# A nanobody against a HigA family antidote

The site on this target, a HigA family antidote protein from Duganella, posed a mixed chemical problem. Its helices and loops set phenylalanines, isoleucines and leucines beside acidic and basic side chains, so a binder had to cover oily surface while accommodating charge. Every structure described here was modelled, and every effect on binding is a computed prediction rather than a measurement.

Target sequence, possibly one domain of the protein: MIEDKMRPIHPGEILREDFMVPLKMKPAAFATVLDLPLPVLSDVLNEKRSISAEIAAHIVRHFGGHVDFWLRLQKSYDDKTASLKPGQPGPARPAASS

Starting nanobody: EVQLVESGGGLVQPGGSLRLSCAASGRTDEIYLMGWFRQAPGQEREFVALIERRTGVTDYSDSAKGRFTISRDNAKNTVYLQMNSLKPEDTGVYFCAALGYSSGGEYYWGQGTQVTVSS

Here is the predicted structure of the unmutated complex.
């Protein structure tokens, strides 16, 4: 089994490059189509905001597919970028208590 | 519209391998996601694997991870599912699926190809 060695791909890249750009939409028009506030959508498109379940639901309502696809894509991005931030200690495991 | 044709199914012994192919035709320029679902008798169709056409990003079900590999050849509008270490539980009809950004939210489906894993 080969580990996934692809670069981290933010869901915003897919929204921008596979939807907005081919549909020739500007960000404001795209936000209207998805029924999302433009600042929220812009942050996703610029890869500054994670796709939440709520945002994914808006995407799926218009373009179809499954919310879980977007959430798993975001998790994959988060996992890969967390491993690219060395030196960050994990939170201490809480001591067991009765 | 988009049409999907699967091939490569068959009968194989446990532990064996098969490679499925799915060729897309028609309005293929709109397709951003392709992949595979499967359905055993009396069960609902379940997700197996997906690949995003432009980036090659893949997504696998837990049952497929480590044993199955999805890949694509964009020049031929074709995706492949390499299935290794096959188990009787993998038996079912495997459907190619595609999603386009203009499909109205619906998957396009192939007719399916039978995979049978039995000794």
């Amino acid at each position: 089994m080969i580990e996934d060695k692809m670069r981290p791909i933010h869901p915003g890249e897919i929204l921008r490059e596979d939807f907005m750009v081919p549909l020739k939409m500007k960000p404001a028009a795209f936000a209207t189509v998805l029924d999302l506030p433009l600042p929220v959508l812009s942050d996703v498109l610029n890869e500054k905001r994670s796709i939440s379940a709520e945002i994914a639901a808006h995407i799926v309502r218009h373009f179809g597919g499954h919310v879980d696809f977007w959430l798993r894509l975001q998790k994959s991005y988060d996992d890969k970028t967390a491993s690219l931030k060395p030196g960050q200690p994990g939170p201490a495991r809480p001591a067991a208590s009765s | 519209e988009v049409q999907l044709v699967e091939s490569g199914g068959g009968l194989v012994q446990p532990g064996g391998s098969l490679r499925l192919s799915c060729a897309a035709s028609g309005r293929t320029d709109e397709i951003y996601l392709m992949g595979w679902f499967r359905q055993a008798p009396g069960q609902e169709r379940e997700f197996v694997a997906l690949i995003e056409r432009r980036t090659g990003v893949t997504d696998y079900s837990d049952s497929a991870k480590g044993r199955f590999t999805i890949s694509r050849d964009n020049a031929k509008n074709t995706v492949y599912l390499q299935m290794n270490s096959l188990k009787p539980e993998d038996t079912g009809v495997y459907f190619c699926a595609a999603l386009g950004y203009s499909s109205g939210g619906e998957y396009y489906w192939g007719q399916g190809t039978q995979v049978t894993v039995s000794s």

Residues are numbered sequentially along each chain, not by an antibody scheme. In each round, a script mutated the best design so far, and the variant was compared with that design. Mutated residues always belong to the nanobody.

## The CDR2 salt bridges and nearby loop positions

Round 1 changed Arg54 to Ile and Asp59 to Glu, both in CDR2. Arg54 had formed salt bridges with target Glu13 and Asp18 and packed against Glu17, while Asp59 had paired with target Arg72. The predicted effect was strongly negative. No reliable binding pose emerged. Isoleucine cannot pair with acids, and the longer glutamate may have misplaced its charge, but the two effects could not be separated.

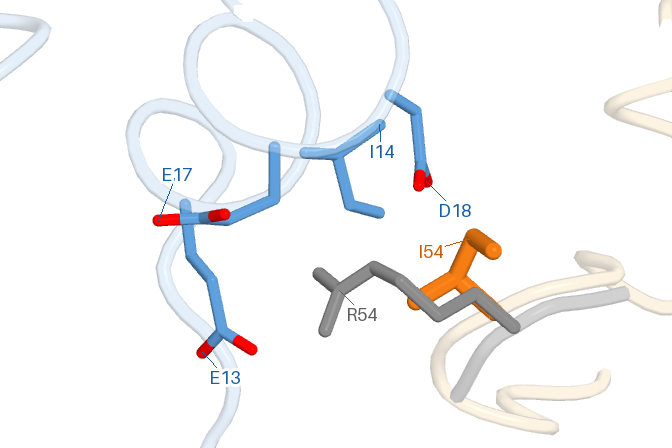
Arg54 to Ile, overlaid on the earlier pose near target Glu13, Ile14, Glu17 and Asp18, with the old side chain gray, the new one orange and target residues blue. These views use one predicted model apiece and draw its polar contacts as dashes; the description keeps to bonds found in a majority of the models.

Round 2 combined Asp59 to Arg with Leu99 to Gln. Asp59 had been the partner of target Arg72, and Leu99, in CDR3, had only grazed target Phe63, Gly64 and Gly65. The pair was predicted to destabilize the complex severely. The variant could not be placed with confidence. Repulsion between two arginines was a plausible cause, although the glutamine may have contributed.

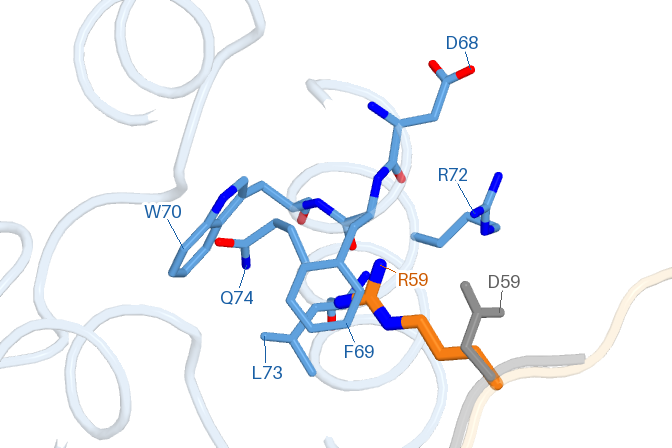
Asp59 to Arg, overlaid on the earlier pose near target Phe69, Arg72 and Leu73.

In round 3, the mutations were Gly56 to Ser and Leu99 to Trp. Gly56, in CDR2, had no consistent target contact, and Leu99 lay at the edge of target Phe63 to Gly65. This variant was predicted to bind more weakly. Its pose was uncertain too, so contacts offered no explanation, though either larger side chain might have strained its loop.

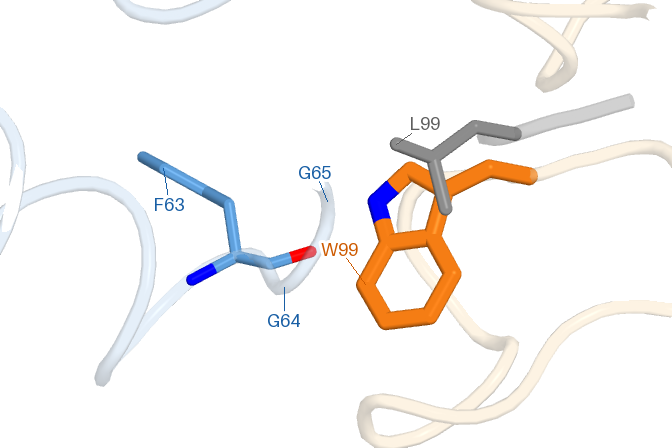
Leu99 to Trp beside target Phe63, Gly64 and Gly65.

## CDR3 near target Phe19 and Leu23

Round 4 changed Tyr101 to Arg, replacing a CDR3 ring that had rested on target Phe19, Pro22 and Leu23. The mutation was expected to enhance affinity greatly, and it was carried forward. Arginine kept that packing and added a hydrogen bond to the backbone of target Asp18. It probably suited the spot because its hydrocarbon stem could cover the oily patch while its polar end reached the backbone.

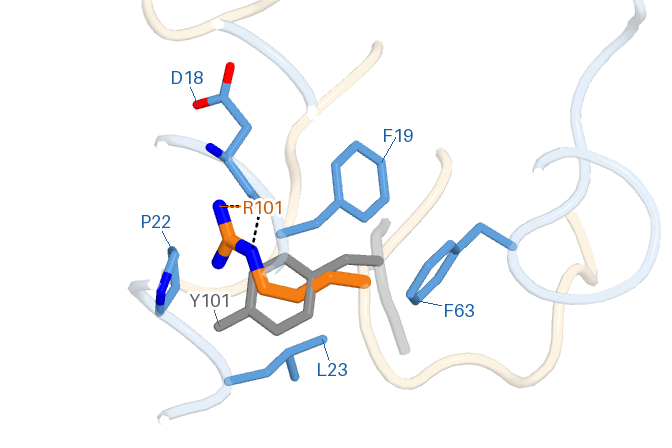
Tyr101 to Arg among target Asp18, Phe19, Pro22, Leu23 and Phe63.

Round 5 tried Arg101 to Phe, at the residue that now bonded to the target's Asp18 backbone and lay across Phe19, Pro22 and Leu23. Binding was predicted to be much weaker. The ring packed against target Asp18, Phe19, Leu23 and Phe63, but the hydrogen bond was gone. Hydrophobic contact apparently could not replace it.

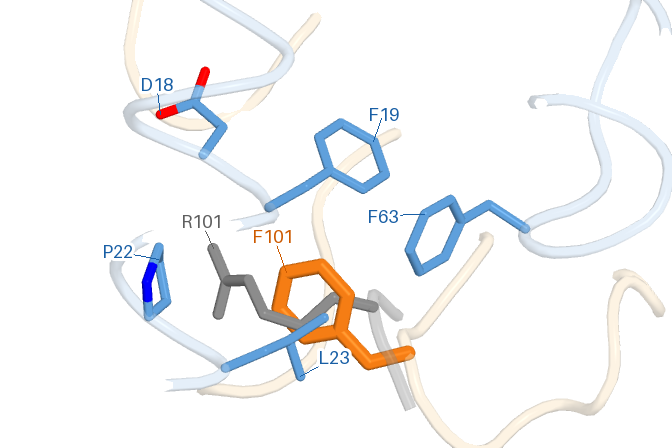
Arg101 to Phe among target Asp18, Phe19, Pro22, Leu23 and Phe63.

Round 6 moved along CDR3 with Ser102 to Thr. The serine had only brushed target Leu23. Predicted affinity was essentially unchanged, and the mutation was not kept. Threonine made the same marginal contact, and although nanobody Leu99 settled against target Gly64, the added methyl group seemed to have little to do.

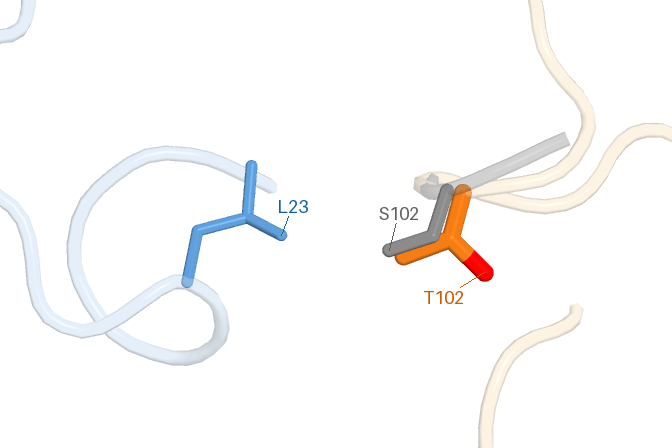
Ser102 to Thr near target Leu23.

Round 7 paired Glu30 to Ser, in CDR1, with Arg101 to Asn. Glu30 had no lasting target contact, whereas Arg101 held the Asp18 backbone and covered Phe19, Pro22 and Leu23 on the target. Together the mutations were predicted to stabilize the complex, and this became the best design so far. Ser30 stayed clear of the target, and Asn101 kept the hydrogen bond while packing only on Phe19.

Further along CDR3, Ser103 now packed on target His62, Gly104 formed a backbone-to-backbone hydrogen bond with that histidine, and Tyr107 bonded to target His66. Nanobody Tyr32 lost its bond to the target's Phe63 backbone, and Tyr107 left target Gly65. The shorter asparagine may have let the loop settle closer, but neither mutation was tested alone.

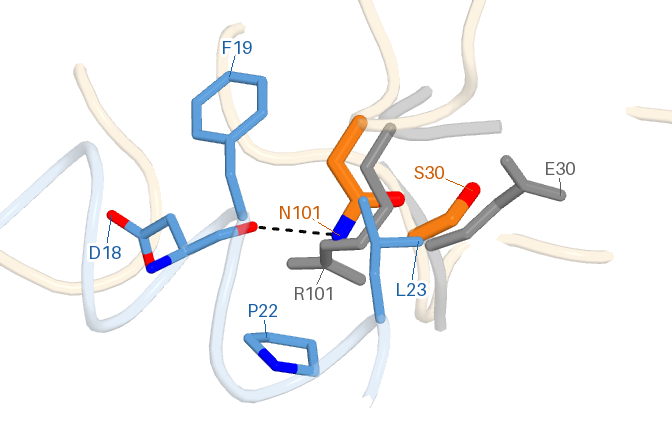
Arg101 to Asn, made together with Glu30 to Ser, near target Asp18, Phe19, Pro22 and Leu23.

## CDR2 beside target Ile14

Round 8 changed Glu52 to Leu. This CDR2 glutamate had packed on target Ile14, close to the like charge of target Asp18. The change was expected to reduce affinity sharply. Leucine touched target Ile14, Asp18 and Phe69, but the pose shifted. Despite some new contacts, nanobody Leu33 lost target Phe69 and Arg54 stopped packing on target Glu13. Any relief of repulsion seemed to be outweighed by the disturbance to neighboring residues.

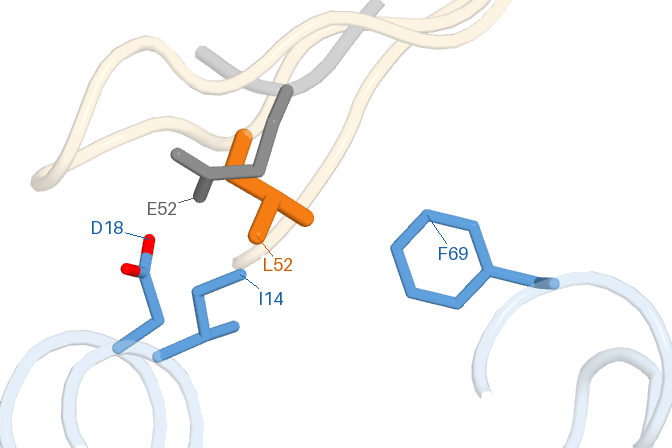
Glu52 to Leu among target Ile14, Asp18 and Phe69.

## The length of CDR3 and the Arg72 contact

Round 9 made Gly100 to Ala and Asn101 to Phe. Gly100 had just reached target Phe63, while Asn101 bonded to the target's Asp18 backbone and packed on Phe19. A large destabilization of the complex was predicted. Ala100 found no stable contact, and Phe101 lay against target Phe19, Leu23 and Phe63 without the hydrogen bond. Nanobody Ser103 and Gly104 also let go of target His62. This resembled round 5, though the alanine may have shared the cost.

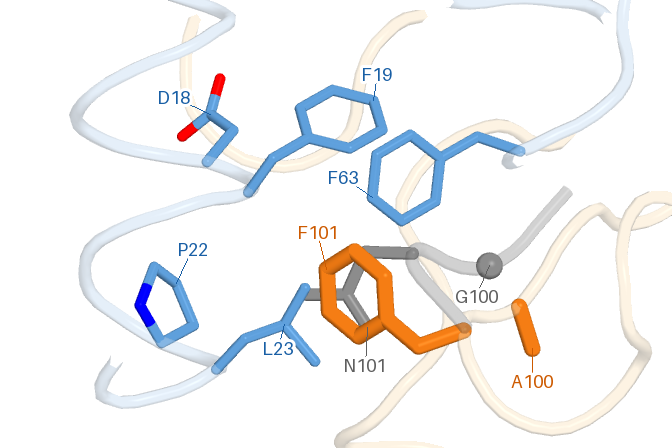
Asn101 to Phe, made together with Gly100 to Ala, near target Asp18, Phe19, Pro22, Leu23 and Phe63.

Round 10 combined Gly100 to Ile with Tyr107 to Ser. The glycine had skimmed target Phe63, and the tyrosine had both packed on and hydrogen-bonded to target His66. The variant was predicted to bind far more weakly. Neither new residue held a target contact. Serine was probably too short to reach the histidine, and a branched residue at position 100 may also have distorted the loop.

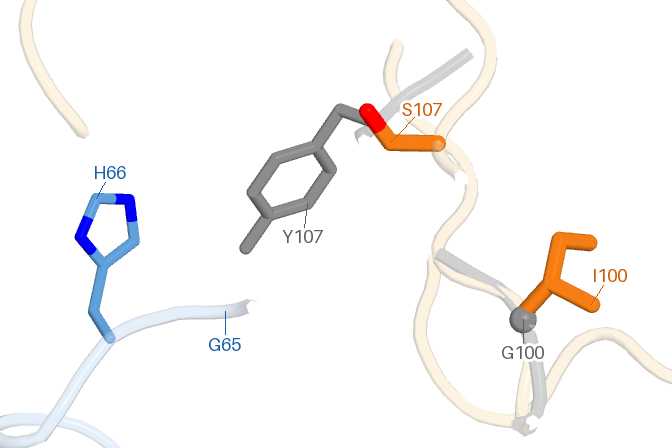
Tyr107 to Ser, made together with Gly100 to Ile, near target Gly65 and His66.

Round 11 tested Asp59 to Arg alone. The aspartate had packed on target Phe69 and Arg72 and formed a salt bridge with the latter. The predicted effect was heavily negative. As in round 2, no trustworthy pose was found. This time the charge reversal was the only change, supporting the inference that target Arg72 favored an acidic partner.

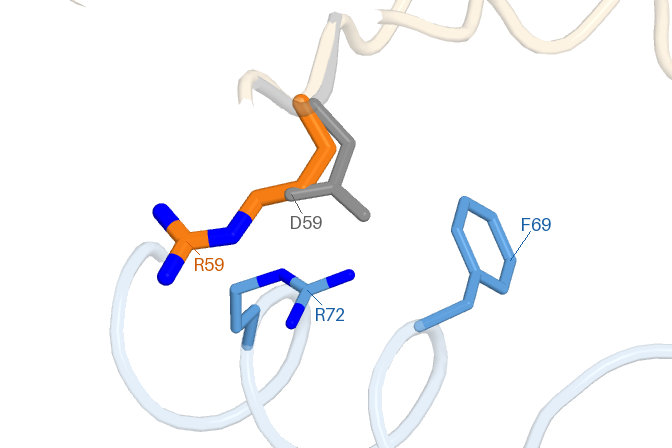
Asp59 to Arg, overlaid on the earlier pose near target Phe69 and Arg72.

Round 12 brought together Asn101 to Tyr and Ser102 to Thr. Asn101 had engaged the target's Asp18 backbone and Phe19, and Ser102 now lay lightly against target His62 and Phe63. Affinity was expected to fall steeply. Tyr101 packed on target Phe19 and Leu23 without bonding to Asp18, Thr102 had no regular contact, and the hold of Ser103 and Gly104 on target His62 disappeared. Tyrosine was the likelier cause, since threonine had been neutral in round 6, albeit in a different loop sequence.

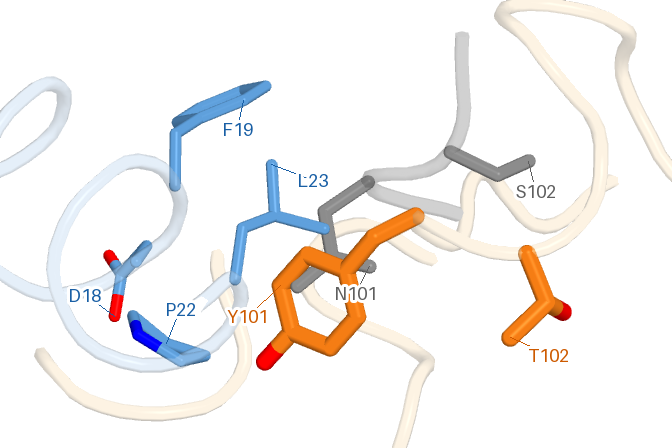
Asn101 to Tyr, made together with Ser102 to Thr, near target Asp18, Phe19, Pro22 and Leu23.

In round 13, Leu99 to Gly accompanied Asn101 to Tyr. Leu99 had bordered target Phe63 to Gly65, and Asn101 had contacted target Asp18 and Phe19. These mutations were predicted to destabilize the complex greatly. In a shifted pose, Gly99 grazed target Asp18, and Tyr101 covered target Phe19, Phe63, Gly64 and Gly65. Both the bond to the Asp18 backbone and the salt bridge from nanobody Asp59 to target Arg72 were lost, suggesting that changes in CDR3 could unseat CDR2.

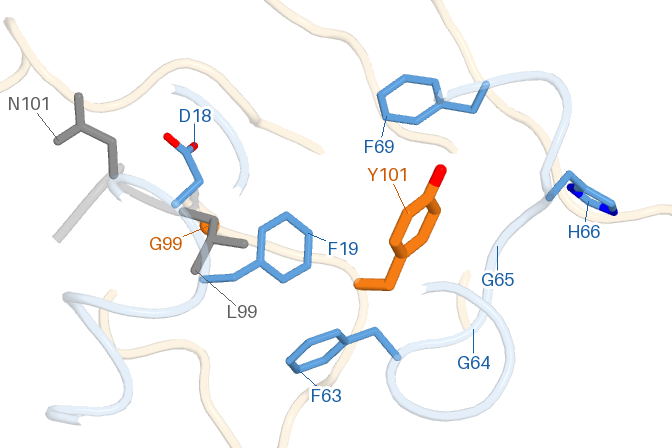
Asn101 to Tyr, made together with Leu99 to Gly, with the old binder overlaid on the new pose near target Asp18, Phe19, Phe63, His66 and Phe69.

## Glycines at the rim

Round 14 changed Gly56 to Met, at a CDR2 position that now faintly touched target Met6. Much weaker binding was predicted. Methionine made no dependable contact, while nanobody Val57 lost target Leu73, Asp59 lost target Phe69, and Tyr107 lost its hydrogen bond to target His66. Glycine permits backbone angles that other residues resist, so it may have been shaping the loop.

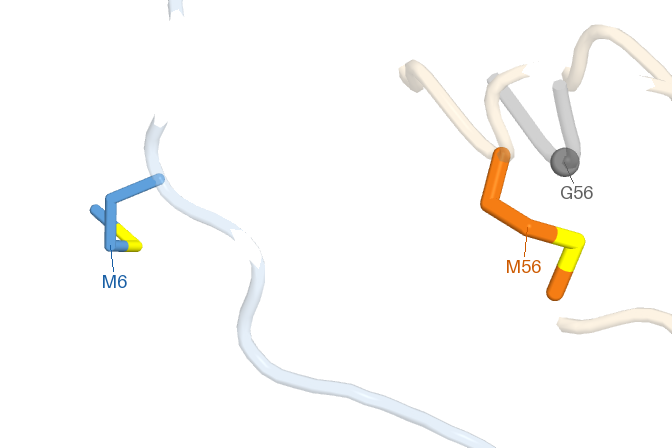
Gly56 to Met near target Met6.

Round 15 tried Gly105 to Tyr in CDR3, where the glycine had hovered beside target His62, Phe63 and Gly64. The mutation was expected to reduce affinity substantially. Tyrosine packed on target His62, but Ser103 and Gly104 lost their contacts with that residue, including the backbone hydrogen bond. The ring probably crowded out its neighbors.

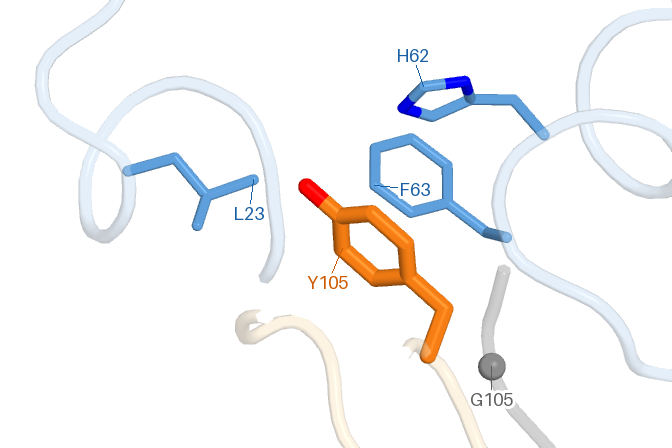
Gly105 to Tyr near target Leu23, His62 and Phe63.

## CDR2 between target Ile14 and Asp18

Round 16 changed Glu52 to Met, at the acid that rested on target Ile14 near Asp18. The predicted effect was negative. Methionine reached target Ile14, Asp18, Phe19 and Phe69, yet the pose moved. As with leucine, nanobody Leu33 left target Phe69 and Arg54 no longer packed on target Glu13, losses that the new contacts apparently did not repay.

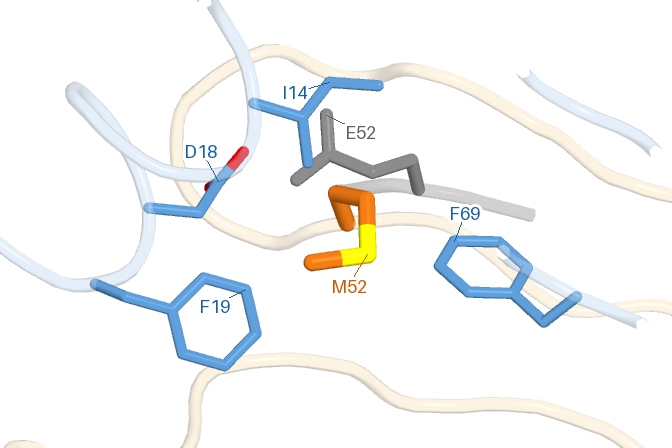
Glu52 to Met among target Ile14, Asp18, Phe19 and Phe69.

Round 17 placed a ring at the same spot beside target Ile14 and Asp18, with Glu52 to Phe. This variant was predicted to bind more weakly. Phenylalanine touched target Ile14, Asp18, Phe19, Phe69 and Leu73, but nanobody Arg54 lost both its packing and its salt bridge with target Glu13. Every replacement at position 52 had loosened that contact, suggesting that Glu52 helped to position Arg54.

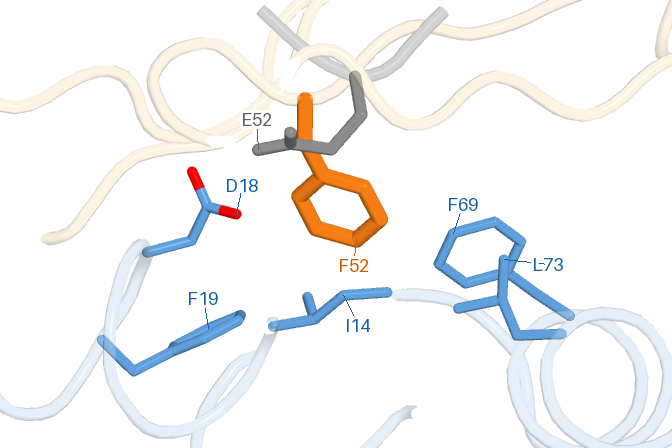
Glu52 to Phe among target Ile14, Asp18, Phe19, Phe69 and Leu73.

## What this target wants from a binder

The best design overall came from round 7 and differed from the start by Glu30 to Ser and Tyr101 to Asn. It had a confidently modelled interface and was predicted to bind far more tightly than the starting nanobody.

Final nanobody: EVQLVESGGGLVQPGGSLRLSCAASGRTDSIYLMGWFRQAPGQEREFVALIERRTGVTDYSDSAKGRFTISRDNAKNTVYLQMNSLKPEDTGVYFCAALGNSSGGEYYWGQGTQVTVSS

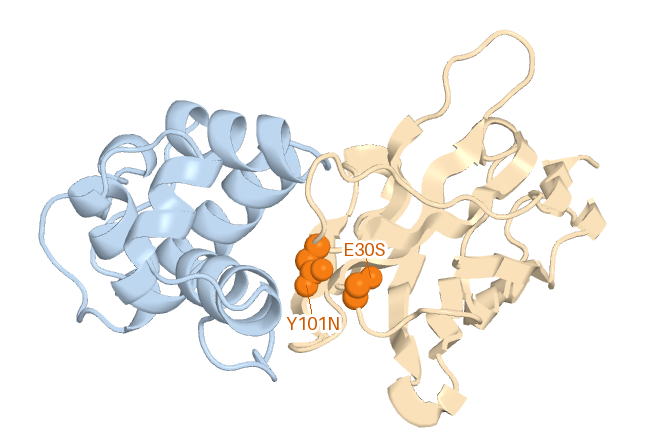
The whole final complex, with the target pale blue, the nanobody pale orange and the side chains that differ from the start as orange spheres.

In CDR3, the predictions favored a polar side chain at position 101, asparagine or arginine, that could hydrogen-bond to the target's Asp18 backbone while packing on Phe19. They also favored small residues at positions 103 to 105 beside target His62. Tyr107 against target His66 appeared useful, though it was never changed alone.

In CDR2, the favored design kept Asp59 opposite target Arg72, Arg54 between target Glu13 and Asp18, and Glu52 despite the like charge nearby. Arg54 was likewise never changed alone. Several untested nanobody residues supplied further packing: Tyr32 on target Phe19, Leu33 on Phe69, Phe37 on His66, and Thr55 and Val57 around Ile9.

The predictions argued against aromatic rings at position 101, hydrophobic replacements at 52, positive charge at 59, and bulk in place of the glycines at 56, 105 and perhaps 100. Although the site was rich in oily residues, they favored preserving its hydrogen bonds and salt bridges over adding hydrophobic contact.